# Reshaping an antibody interface against KlcA

The target was the antirestriction protein KlcA from Escherichia coli: MNTQDQPVTASLVAEAQRLDFLPTYFGPRLMMRGEALVYAWLRRLCERYNGAYWHYYTLSDGGFYLAPDLAERLEIEVDGNGFRGELSADAAGIVATLFALGQLAAEIAGTDAADALIDRYHFLRGFAAGHPEAAAIYRAID

The starting antibody Fv, numbered sequentially along each chain, was: VH: QVQLVQSGAEVKKPGASVKVSCKASGYTFTNHAIHWVRQAPGQGLEWMGYIFPYSGRAKYNEKFKGKATMTSDTSASTAYMELSSLRSDDTAVYYCARAQHFLSGFRYWGQGTTVTVSS VL: DIVMTQSPSTLSASVGDRVTITCKASQSISNYLAWYQQKPGKAPKLLISDASRLKSGVPSRFSGSGSGTEFTLTISSLQPDDFATYFCQQTYKFPFTFGQGTKLEIK

Folding the sequences together gives this model.
Amino acid sequence: MNTQDQPVTASLVAEAQRLDFLPTYFGPRLMMRGEALVYAWLRRLCERYNGAYWHYYTLSDGGFYLAPDLAERLEIEVDGNGFRGELSADAAGIVATLFALGQLAAEIAGTDAADALIDRYHFLRGFAAGHPEAAAIYRAID
Amino acid sequence: QVQLVQSGAEVKKPGASVKVSCKASGYTFTNHAIHWVRQAPGQGLEWMGYIFPYSGRAKYNEKFKGKATMTSDTSASTAYMELSSLRSDDTAVYYCARAQHFLSGFRYWGQGTTVTVSS
Amino acid sequence: DIVMTQSPSTLSASVGDRVTITCKASQSISNYLAWYQQKPGKAPKLLISDASRLKSGVPSRFSGSGSGTEFTLTISSLQPDDFATYFCQQTYKFPFTFGQGTKLEIK
Repeated sequence: MNTQDQPVTASLVAEAQRLDFLPTYFGPRLMMRGEALVYAWLRRLCERYNGAYWHYYTLSDGGFYLAPDLAERLEIEVDGNGFRGELSADAAGIVATLFALGQLAAEIAGTDAADALIDRYHFLRGFAAGHPEAAAIYRAID
Repeated sequence: QVQLVQSGAEVKKPGASVKVSCKASGYTFTNHAIHWVRQAPGQGLEWMGYIFPYSGRAKYNEKFKGKATMTSDTSASTAYMELSSLRSDDTAVYYCARAQHFLSGFRYWGQGTTVTVSS
Repeated sequence: DIVMTQSPSTLSASVGDRVTITCKASQSISNYLAWYQQKPGKAPKLLISDASRLKSGVPSRFSGSGSGTEFTLTISSLQPDDFATYFCQQTYKFPFTFGQGTKLEIK
């Protein structure tokens, strides 16, 4: 029986496991660039964002994302598609991570590492479809 | 406003080469790939590849490796596609296009550049 | 490569008709499917992304559905401006591939 119909779940990475997260998901050669891209995308998307502690999340299907530890909703503005709206910090993190994964995979086009990032992108986009803020996430990346 | 403006039509003889330009505006040029799409007369659309301006790396459809070369000039916000060793079956309209995000449809298109190869 | 097969290749219809164009992928592409409209001498125009996500400025009579391997574009009440060629495109993996097109003609 194929159980891929079950909802993908997100798990917060515990403090003890944080050091392994970025090298596992971005790879040791790309982890600094990958992390920097996630933060840079949130800065581009949210004018008032001024730094935060970031949570790491693993997805039950093999995806991942980062999200800032902020209680307030974030005003997100996306260049080009005209999206302006509020997202939770969790949803904003998903959006920033999707943009970062896409950009990084394109930057390293033609490598095995790019293929791995494409897989992570597919997993996260699938998770986003079941998220409570899915409509806003999909409009932001549209 | 995102805009992609392409260079004008070209008429070439077999064996020549042609370089089509695509000038981008309205967004941060280095943040997005520029894709190239071919449409031969009376035919459908065919993805040729993309250039990512930040890294200068390109991904090619295998069909066009050795035929097409994709480059960019970040100081001019311009992508280029060069076709070498032109044959009559390279006659087509060539479009540049940009998606909103990675692995999505092409929201923005250039007006197209007609390349005609005839003896 | 993922092969995208559209049907029909040509569709004749009258203003006011409900029309449906189908697109089949040779393997699952989840919802990574776009629909385009193209009029003669013009670049394609993106109508729908992610199989069902209608683009802003596109009339609500257009809709898309499907996931996995089979997808449809529906025009609920055909208007004169809708006579064009329609293409589907998968964006799941490289190389991106288009369907061969469906020409929608006035009856």

All structures and binding outcomes here were computed predictions, with no experiment behind them.

## Design 1

Replacing VH His32 with Ser, along with VL Tyr32 to Gln and VL Lys55 to His, was predicted to weaken binding. The glutamine kept a hydrogen bond to target His122 but lost the ring's packing there and on Tyr121. VL His55 reduced a salt bridge with target Asp142 to a hydrogen bond. Either loss may have mattered.

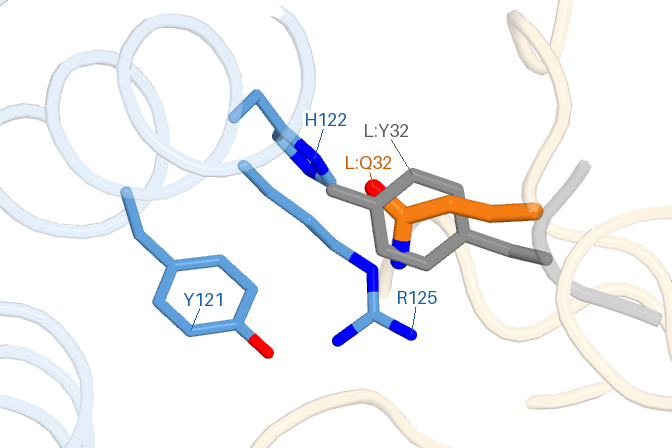
VL Tyr32 to Gln beside target Tyr121, His122 and Arg125, with the old side chain gray, the new orange and the target blue. Here and below, any dashes link polar atoms that lie close in one sampled model; the discussion ignores those that don't recur across predictions.

## Design 2

VH Tyr50 to Phe, Gln100 to Asn and His101 to Ala left computed binding about level, so the starting Fv remained the working design. Phe50 still lay against target Ala106 and Ala109, while Asn100 bonded to the target backbone at Asp142 instead of Asp79 and Asn81. Ala101 gave up hydrogen bonds to target Tyr121, Arg125 and Ile141, hinting that histidine contributed less than its contacts suggested.

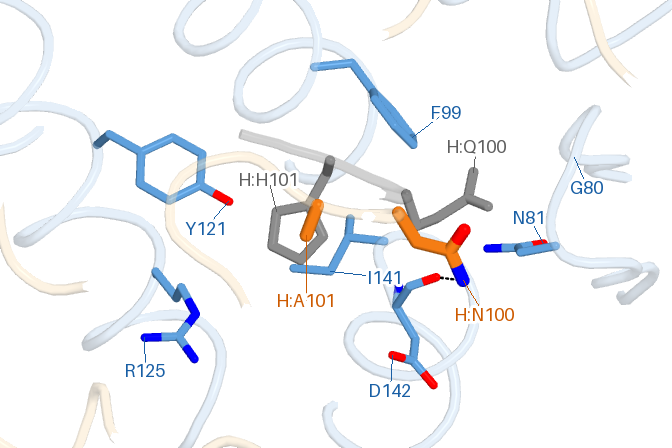
VH Gln100 to Asn and His101 to Ala near target Asn81, Tyr121 and Asp142.

## Design 3

VH Phe102 to Leu ranked better and became the working design. This CDR-H3 residue still rested on target Gly102, Ala105 and Ala106, although it lost contact with Ile118 and a backbone hydrogen bond to Tyr121. An aliphatic side chain may fit this helical patch of small residues more comfortably than a ring.

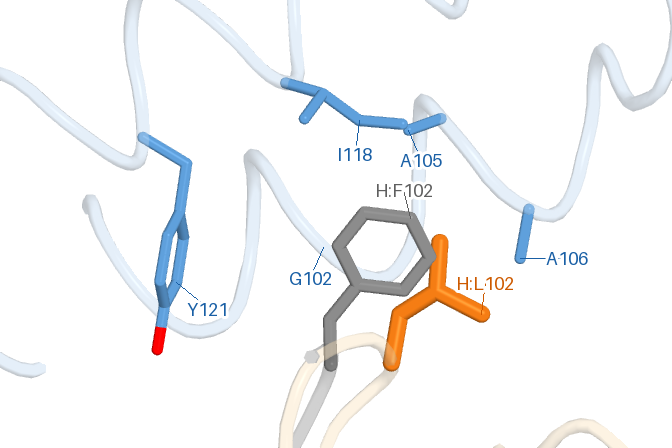
VH Phe102 to Leu against target Gly102, Ala105 and Ala106.

## Design 4

VH Arg57 to Val, VH Gln100 to Tyr and VL Arg53 to Gln brought a large predicted loss. The two original VH residues had bonded to the target backbone at Ala109 and Asp79, and the VL arginine had touched target Tyr138 and Asp142. The new complex could not be modelled reliably, leaving the cause unresolved.

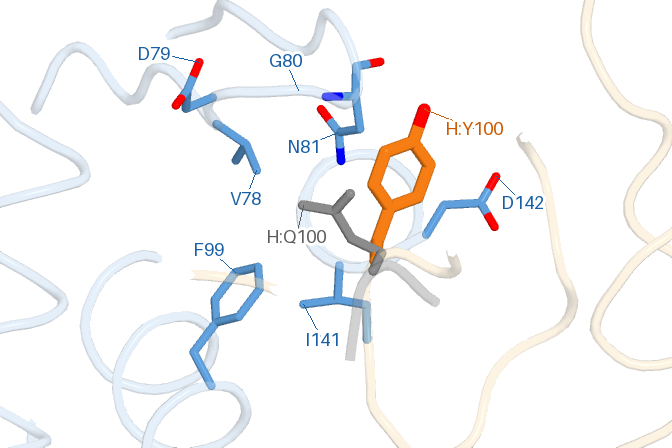
VH Gln100 to Tyr near target Asp79, Asn81 and Asp142.

## Design 5

With VH Ala58 to Thr, VH His101 to Asn and VL Lys55 to Gln, the ranking hardly moved and the working design stood. Asn101 stayed against target Phe99 and Tyr121, exchanging histidine's hydrogen bonds for one to the Leu98 backbone. Gln55 turned the salt bridge with target Asp142 into a hydrogen bond, and Thr58 remained peripheral.

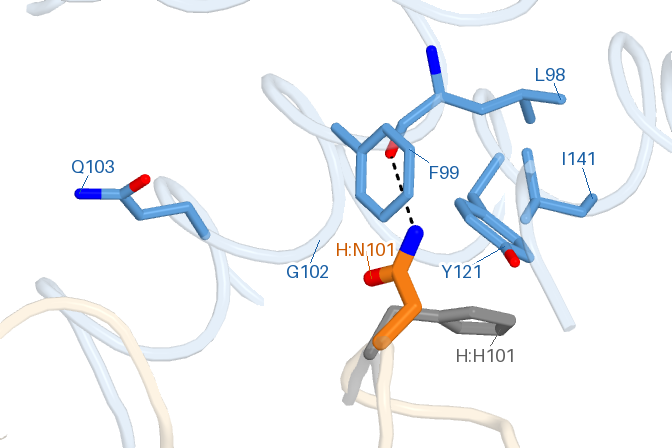
VH His101 to Asn among target Leu98, Phe99 and Tyr121.

## Design 6

VH Ala58 to Tyr alone was predicted to bind worse. Both side chains only grazed target Ala109 and Gly110, so the added bulk found no real partner. The contacts did not explain the decline.

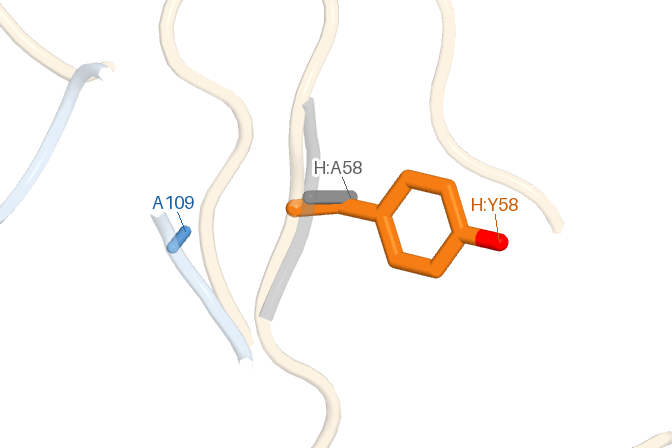
VH Ala58 to Tyr near target Ala109.

## Design 7

VH Ala58 to Thr and His101 to Asn, now with VL Arg53 to Leu, gave a predicted gain, and all three entered the working design. Asn101 again reached the backbone of target Leu98, and Thr58 stayed marginal. Leu53 kept the arginine's contact with target Tyr138, which VL Asp50 now also touched. Only the VL replacements distinguished this from design 5, suggesting that leucine at 53, retaining Lys55, or both helped.

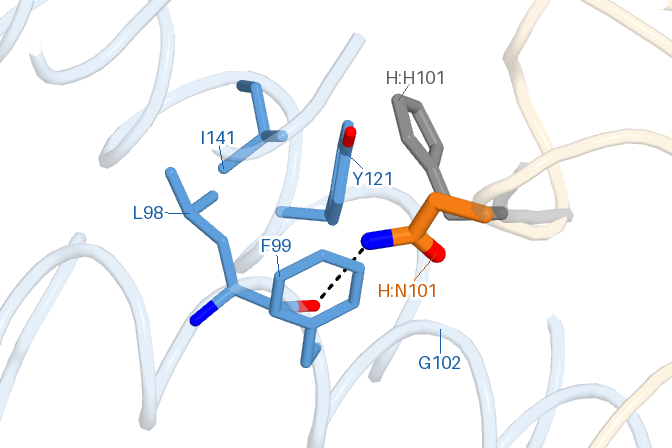
VH His101 to Asn beside target Leu98, Phe99 and Tyr121.

## Design 8

VH Asn31 to Tyr, Thr58 to Tyr and Gln100 to Tyr sent computed binding down. Tyr31 met target Arg44, Tyr100 spread over the target's Val78 to Gly80 stretch, and Tyr58 made little contact. Meanwhile VH Asn101 lost its hold on target Leu98 and Phe99, perhaps displaced by the neighbouring ring.

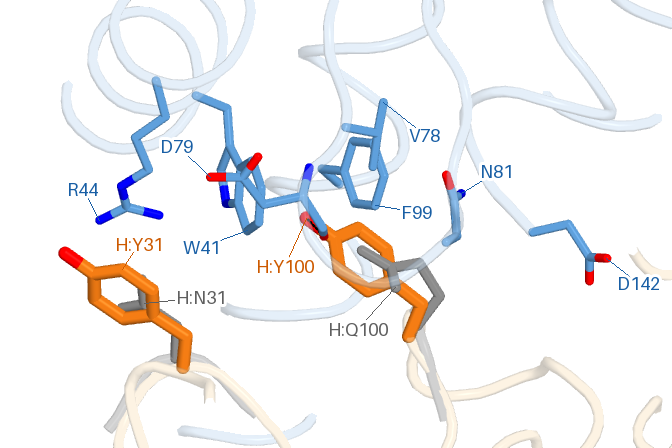
VH Gln100 to Tyr and Asn31 to Tyr with target Arg44, Val78, Asp79 and Phe99.

## Design 9

The combination of VH Lys59 to Val, VH Gln100 to Asn and VL Phe94 to Leu ranked worse. Position 59 hardly engaged the target either way, but Leu94 lost the ring's contact with target Ile118. The shorter Asn100 bonded to the target backbone at Gly80 and Asp142 instead of Asp79, and VH Asn101 again lost its bond to target Leu98. No single replacement could be blamed.

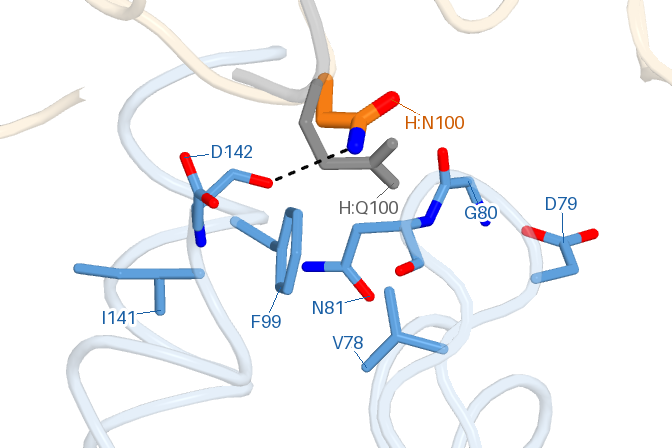
VH Gln100 to Asn near target Asp79, Gly80 and Asp142.

## Design 10

VH Phe52 to Arg, VH Arg57 to Trp and VL Tyr32 to Gln were predicted to weaken binding greatly. The former VH residues had covered target Gln103 and Ala106 through Ala109, while the tyrosine had held target Tyr121, His122 and Arg125. Disturbing both patches may have been too much, but no dependable pose emerged to show how.

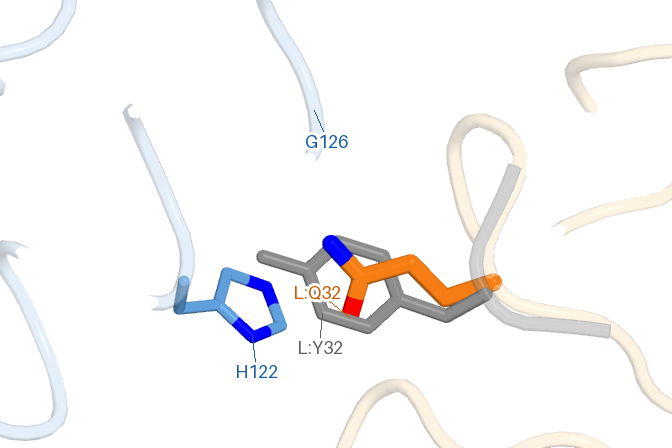
VL Tyr32 to Gln near target His122 and Gly126, with the old binder laid onto the new pose.

## Design 11

VH Arg57 to Ile, VH Asn101 to Thr and VL Tyr32 to Gln ranked far worse. The outgoing residues had hydrogen-bonded to target Ala109, Leu98 and His122, respectively. The antibody's new placement was too uncertain to interpret.

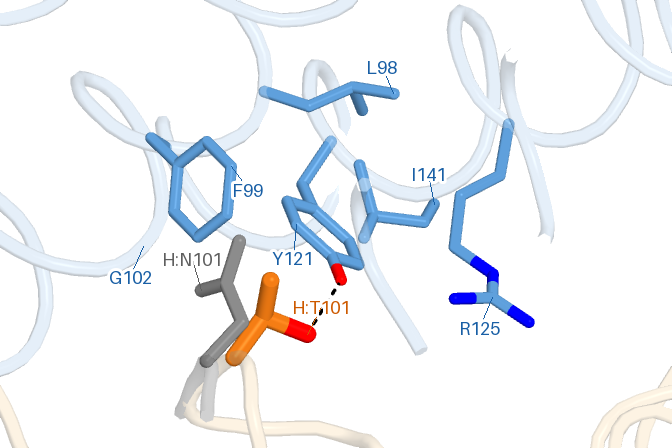
VH Asn101 to Thr with target Leu98, Phe99 and Tyr121.

## Design 12

VH Asn31 to Glu made little difference to predicted binding and was not kept. Where asparagine had only brushed target Arg44, glutamate formed a salt bridge. Elsewhere VL Asn31 lost its hydrogen bond to target Arg125. That loss, or the cost of stripping water from the charges, may have offset the new pair.

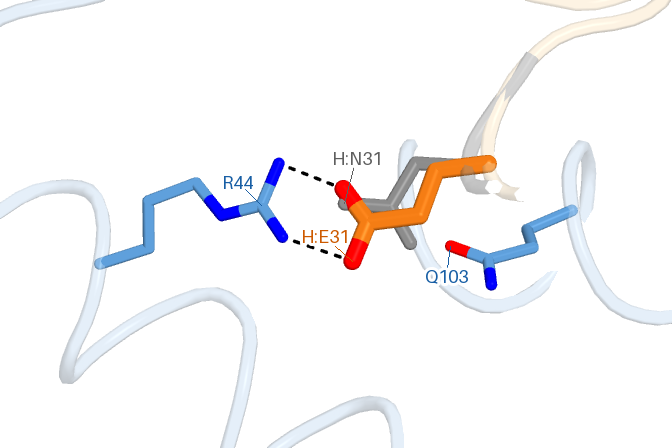
VH Asn31 to Glu beside target Arg44 and Gln103.

## Design 13

VH Asn31 to Glu, Phe52 to Ser and Leu102 to Ile produced a slight predicted gain and became the working design. Glu31 paired with target Arg44 and touched Gln103, while Ser52 surrendered most of the ring's packing. Ile102 kept target Gly102 and Ala106 and traded Ala105 for Ile118 and Tyr121. Its branching may suit that hydrophobic surface, though its effect was not isolated.

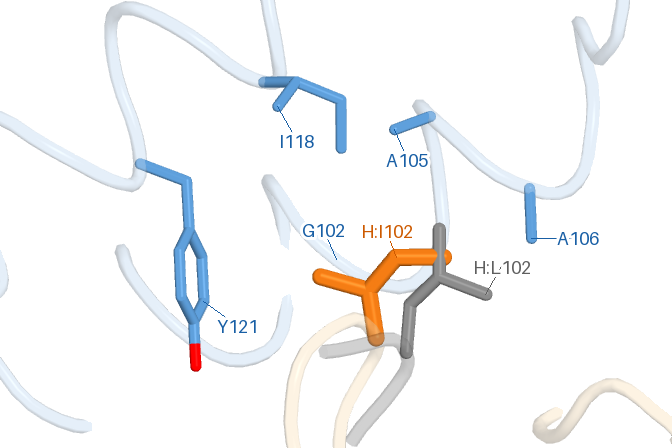
VH Leu102 to Ile among target Gly102, Ala106, Ile118 and Tyr121.

## Design 14

VL Lys55 to Asn ranked about the same and was set aside. The lysine had by now lost its early salt bridge to target Asp142, and asparagine found no lasting contact either, so there was probably little to lose.

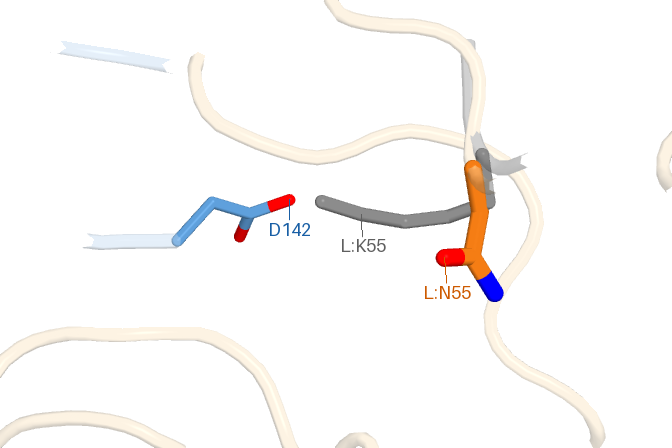
VL Lys55 to Asn near target Asp142.

## Design 15

After VH Glu31 to Asp, computed binding held steady, and the working design kept glutamate. Aspartate preserved the salt bridge to target Arg44 and added a hydrogen bond to Gln103. Either length of acid appeared to serve.

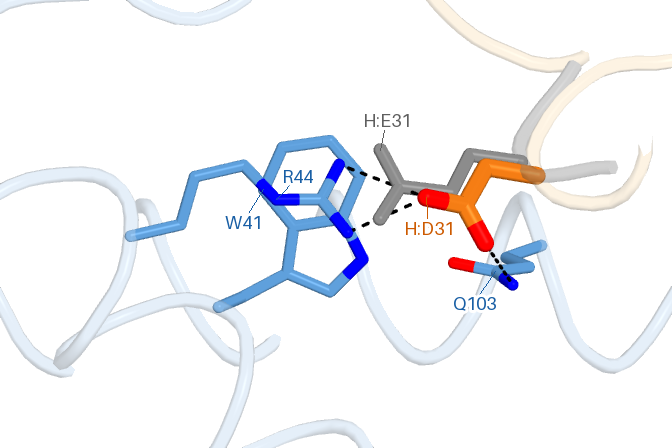
VH Glu31 to Asp beside target Trp41, Arg44 and Gln103.

## Design 16

VH Asn101 to His, restoring the original residue, was predicted to bind worse. Histidine gained hydrogen bonds to target Tyr121 and the Ile141 backbone but lost the one to the Leu98 backbone. This single replacement suggested that a compact amide reaching Leu98 was worth more than a larger set of contacts.

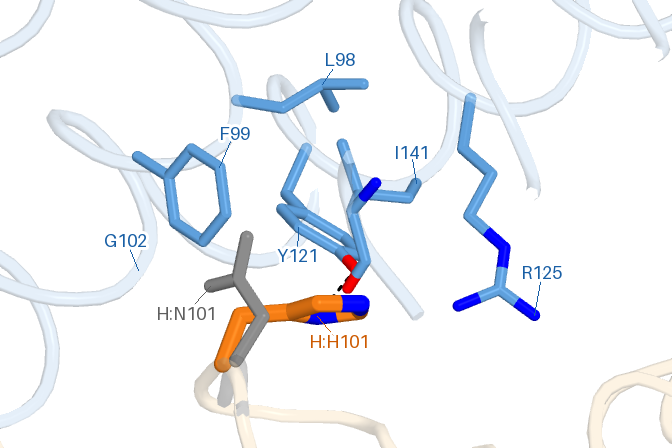
VH Asn101 to His among target Leu98, Tyr121 and Ile141.

## Design 17

VH Asn101 to Glu led to a slight predicted loss. Glutamate formed a salt bridge with target Arg125 and a hydrogen bond with Tyr121, yet it too abandoned Leu98. Unlike an amide, a carboxylate cannot donate a hydrogen bond to a backbone carbonyl, which may explain the shortfall.

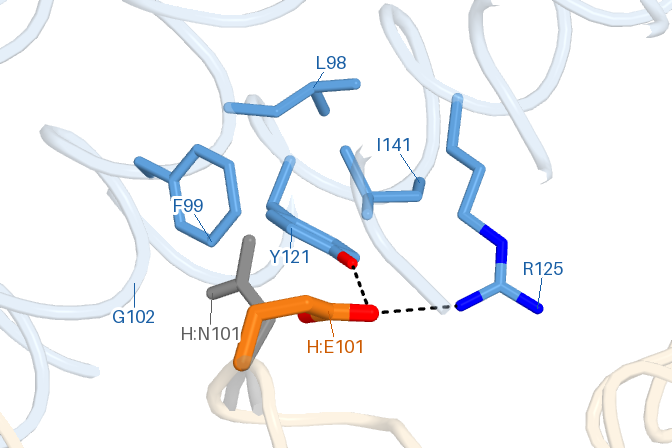
VH Asn101 to Glu among target Leu98, Tyr121 and Arg125.

## Design 18

VH Tyr50 to Met, Ser52 to His and Tyr54 to Lys lowered computed binding. His52 restored packing on target Ala106 and Glu107, but Met50 no longer reached target Ala109, and VH Arg57 lost its hydrogen bond there. Lys54 kept tyrosine's contacts while placing a positive charge beside target Arg33, a plausible source of repulsion.

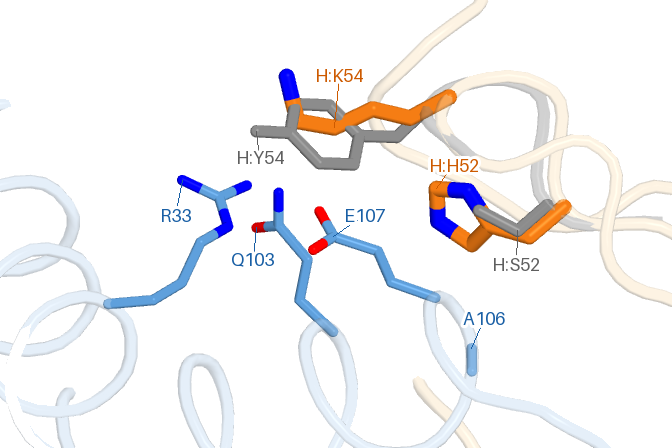
VH Tyr54 to Lys and Ser52 to His near target Arg33, Ala106 and Glu107.

## The resulting antibody and what KlcA wants

Design 13 was the best overall, ranking far better than the start, with a confidently modelled interface. It carried VH Glu31, Ser52, Thr58, Asn101 and Ile102, plus VL Leu53.

Its sequence was: VH: QVQLVQSGAEVKKPGASVKVSCKASGYTFTEHAIHWVRQAPGQGLEWMGYISPYSGRTKYNEKFKGKATMTSDTSASTAYMELSSLRSDDTAVYYCARAQNILSGFRYWGQGTTVTVSS VL: DIVMTQSPSTLSASVGDRVTITCKASQSISNYLAWYQQKPGKAPKLLISDASLLKSGVPSRFSGSGSGTEFTLTISSLQPDDFATYFCQQTYKFPFTFGQGTKLEIK

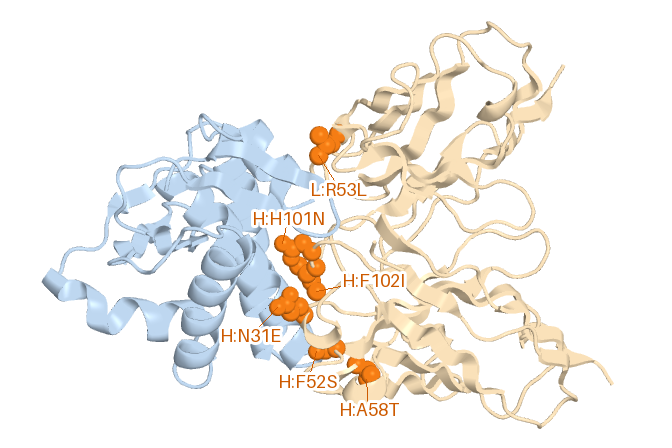
The final complex, with the target pale blue, the binder pale orange and side chains that differ from the start as orange spheres.

In CDR-H3, the predictions favored leucine or isoleucine at VH 102, against target Gly102 and Ala106, and asparagine at VH 101, bonded to the backbone of target Leu98. Single replacements supported the preferences for an aliphatic side chain and a small amide. VH Gln100 held the target backbone at Asp79, and either acid at VH 31 paired with target Arg44, although glutamate alone brought no gain.

Around this core, the predictions favored keeping VL Tyr32 against target His122 and Arg125, and VH Arg57 against target Ile108 and Ala109. Every large predicted loss involved replacing Arg57, though always alongside other changes. VL Asp50 supplied a salt bridge to target Arg125 but was never varied.

The predictions disfavored phenylalanine at VH 102, histidine or, mildly, glutamate at VH 101, and tyrosine at VH 58. Combined replacements also cast doubt on tyrosine at VH 100 and on a positive charge beside target Arg33. Overall, they favored close fit over extra bulk or additional contacts.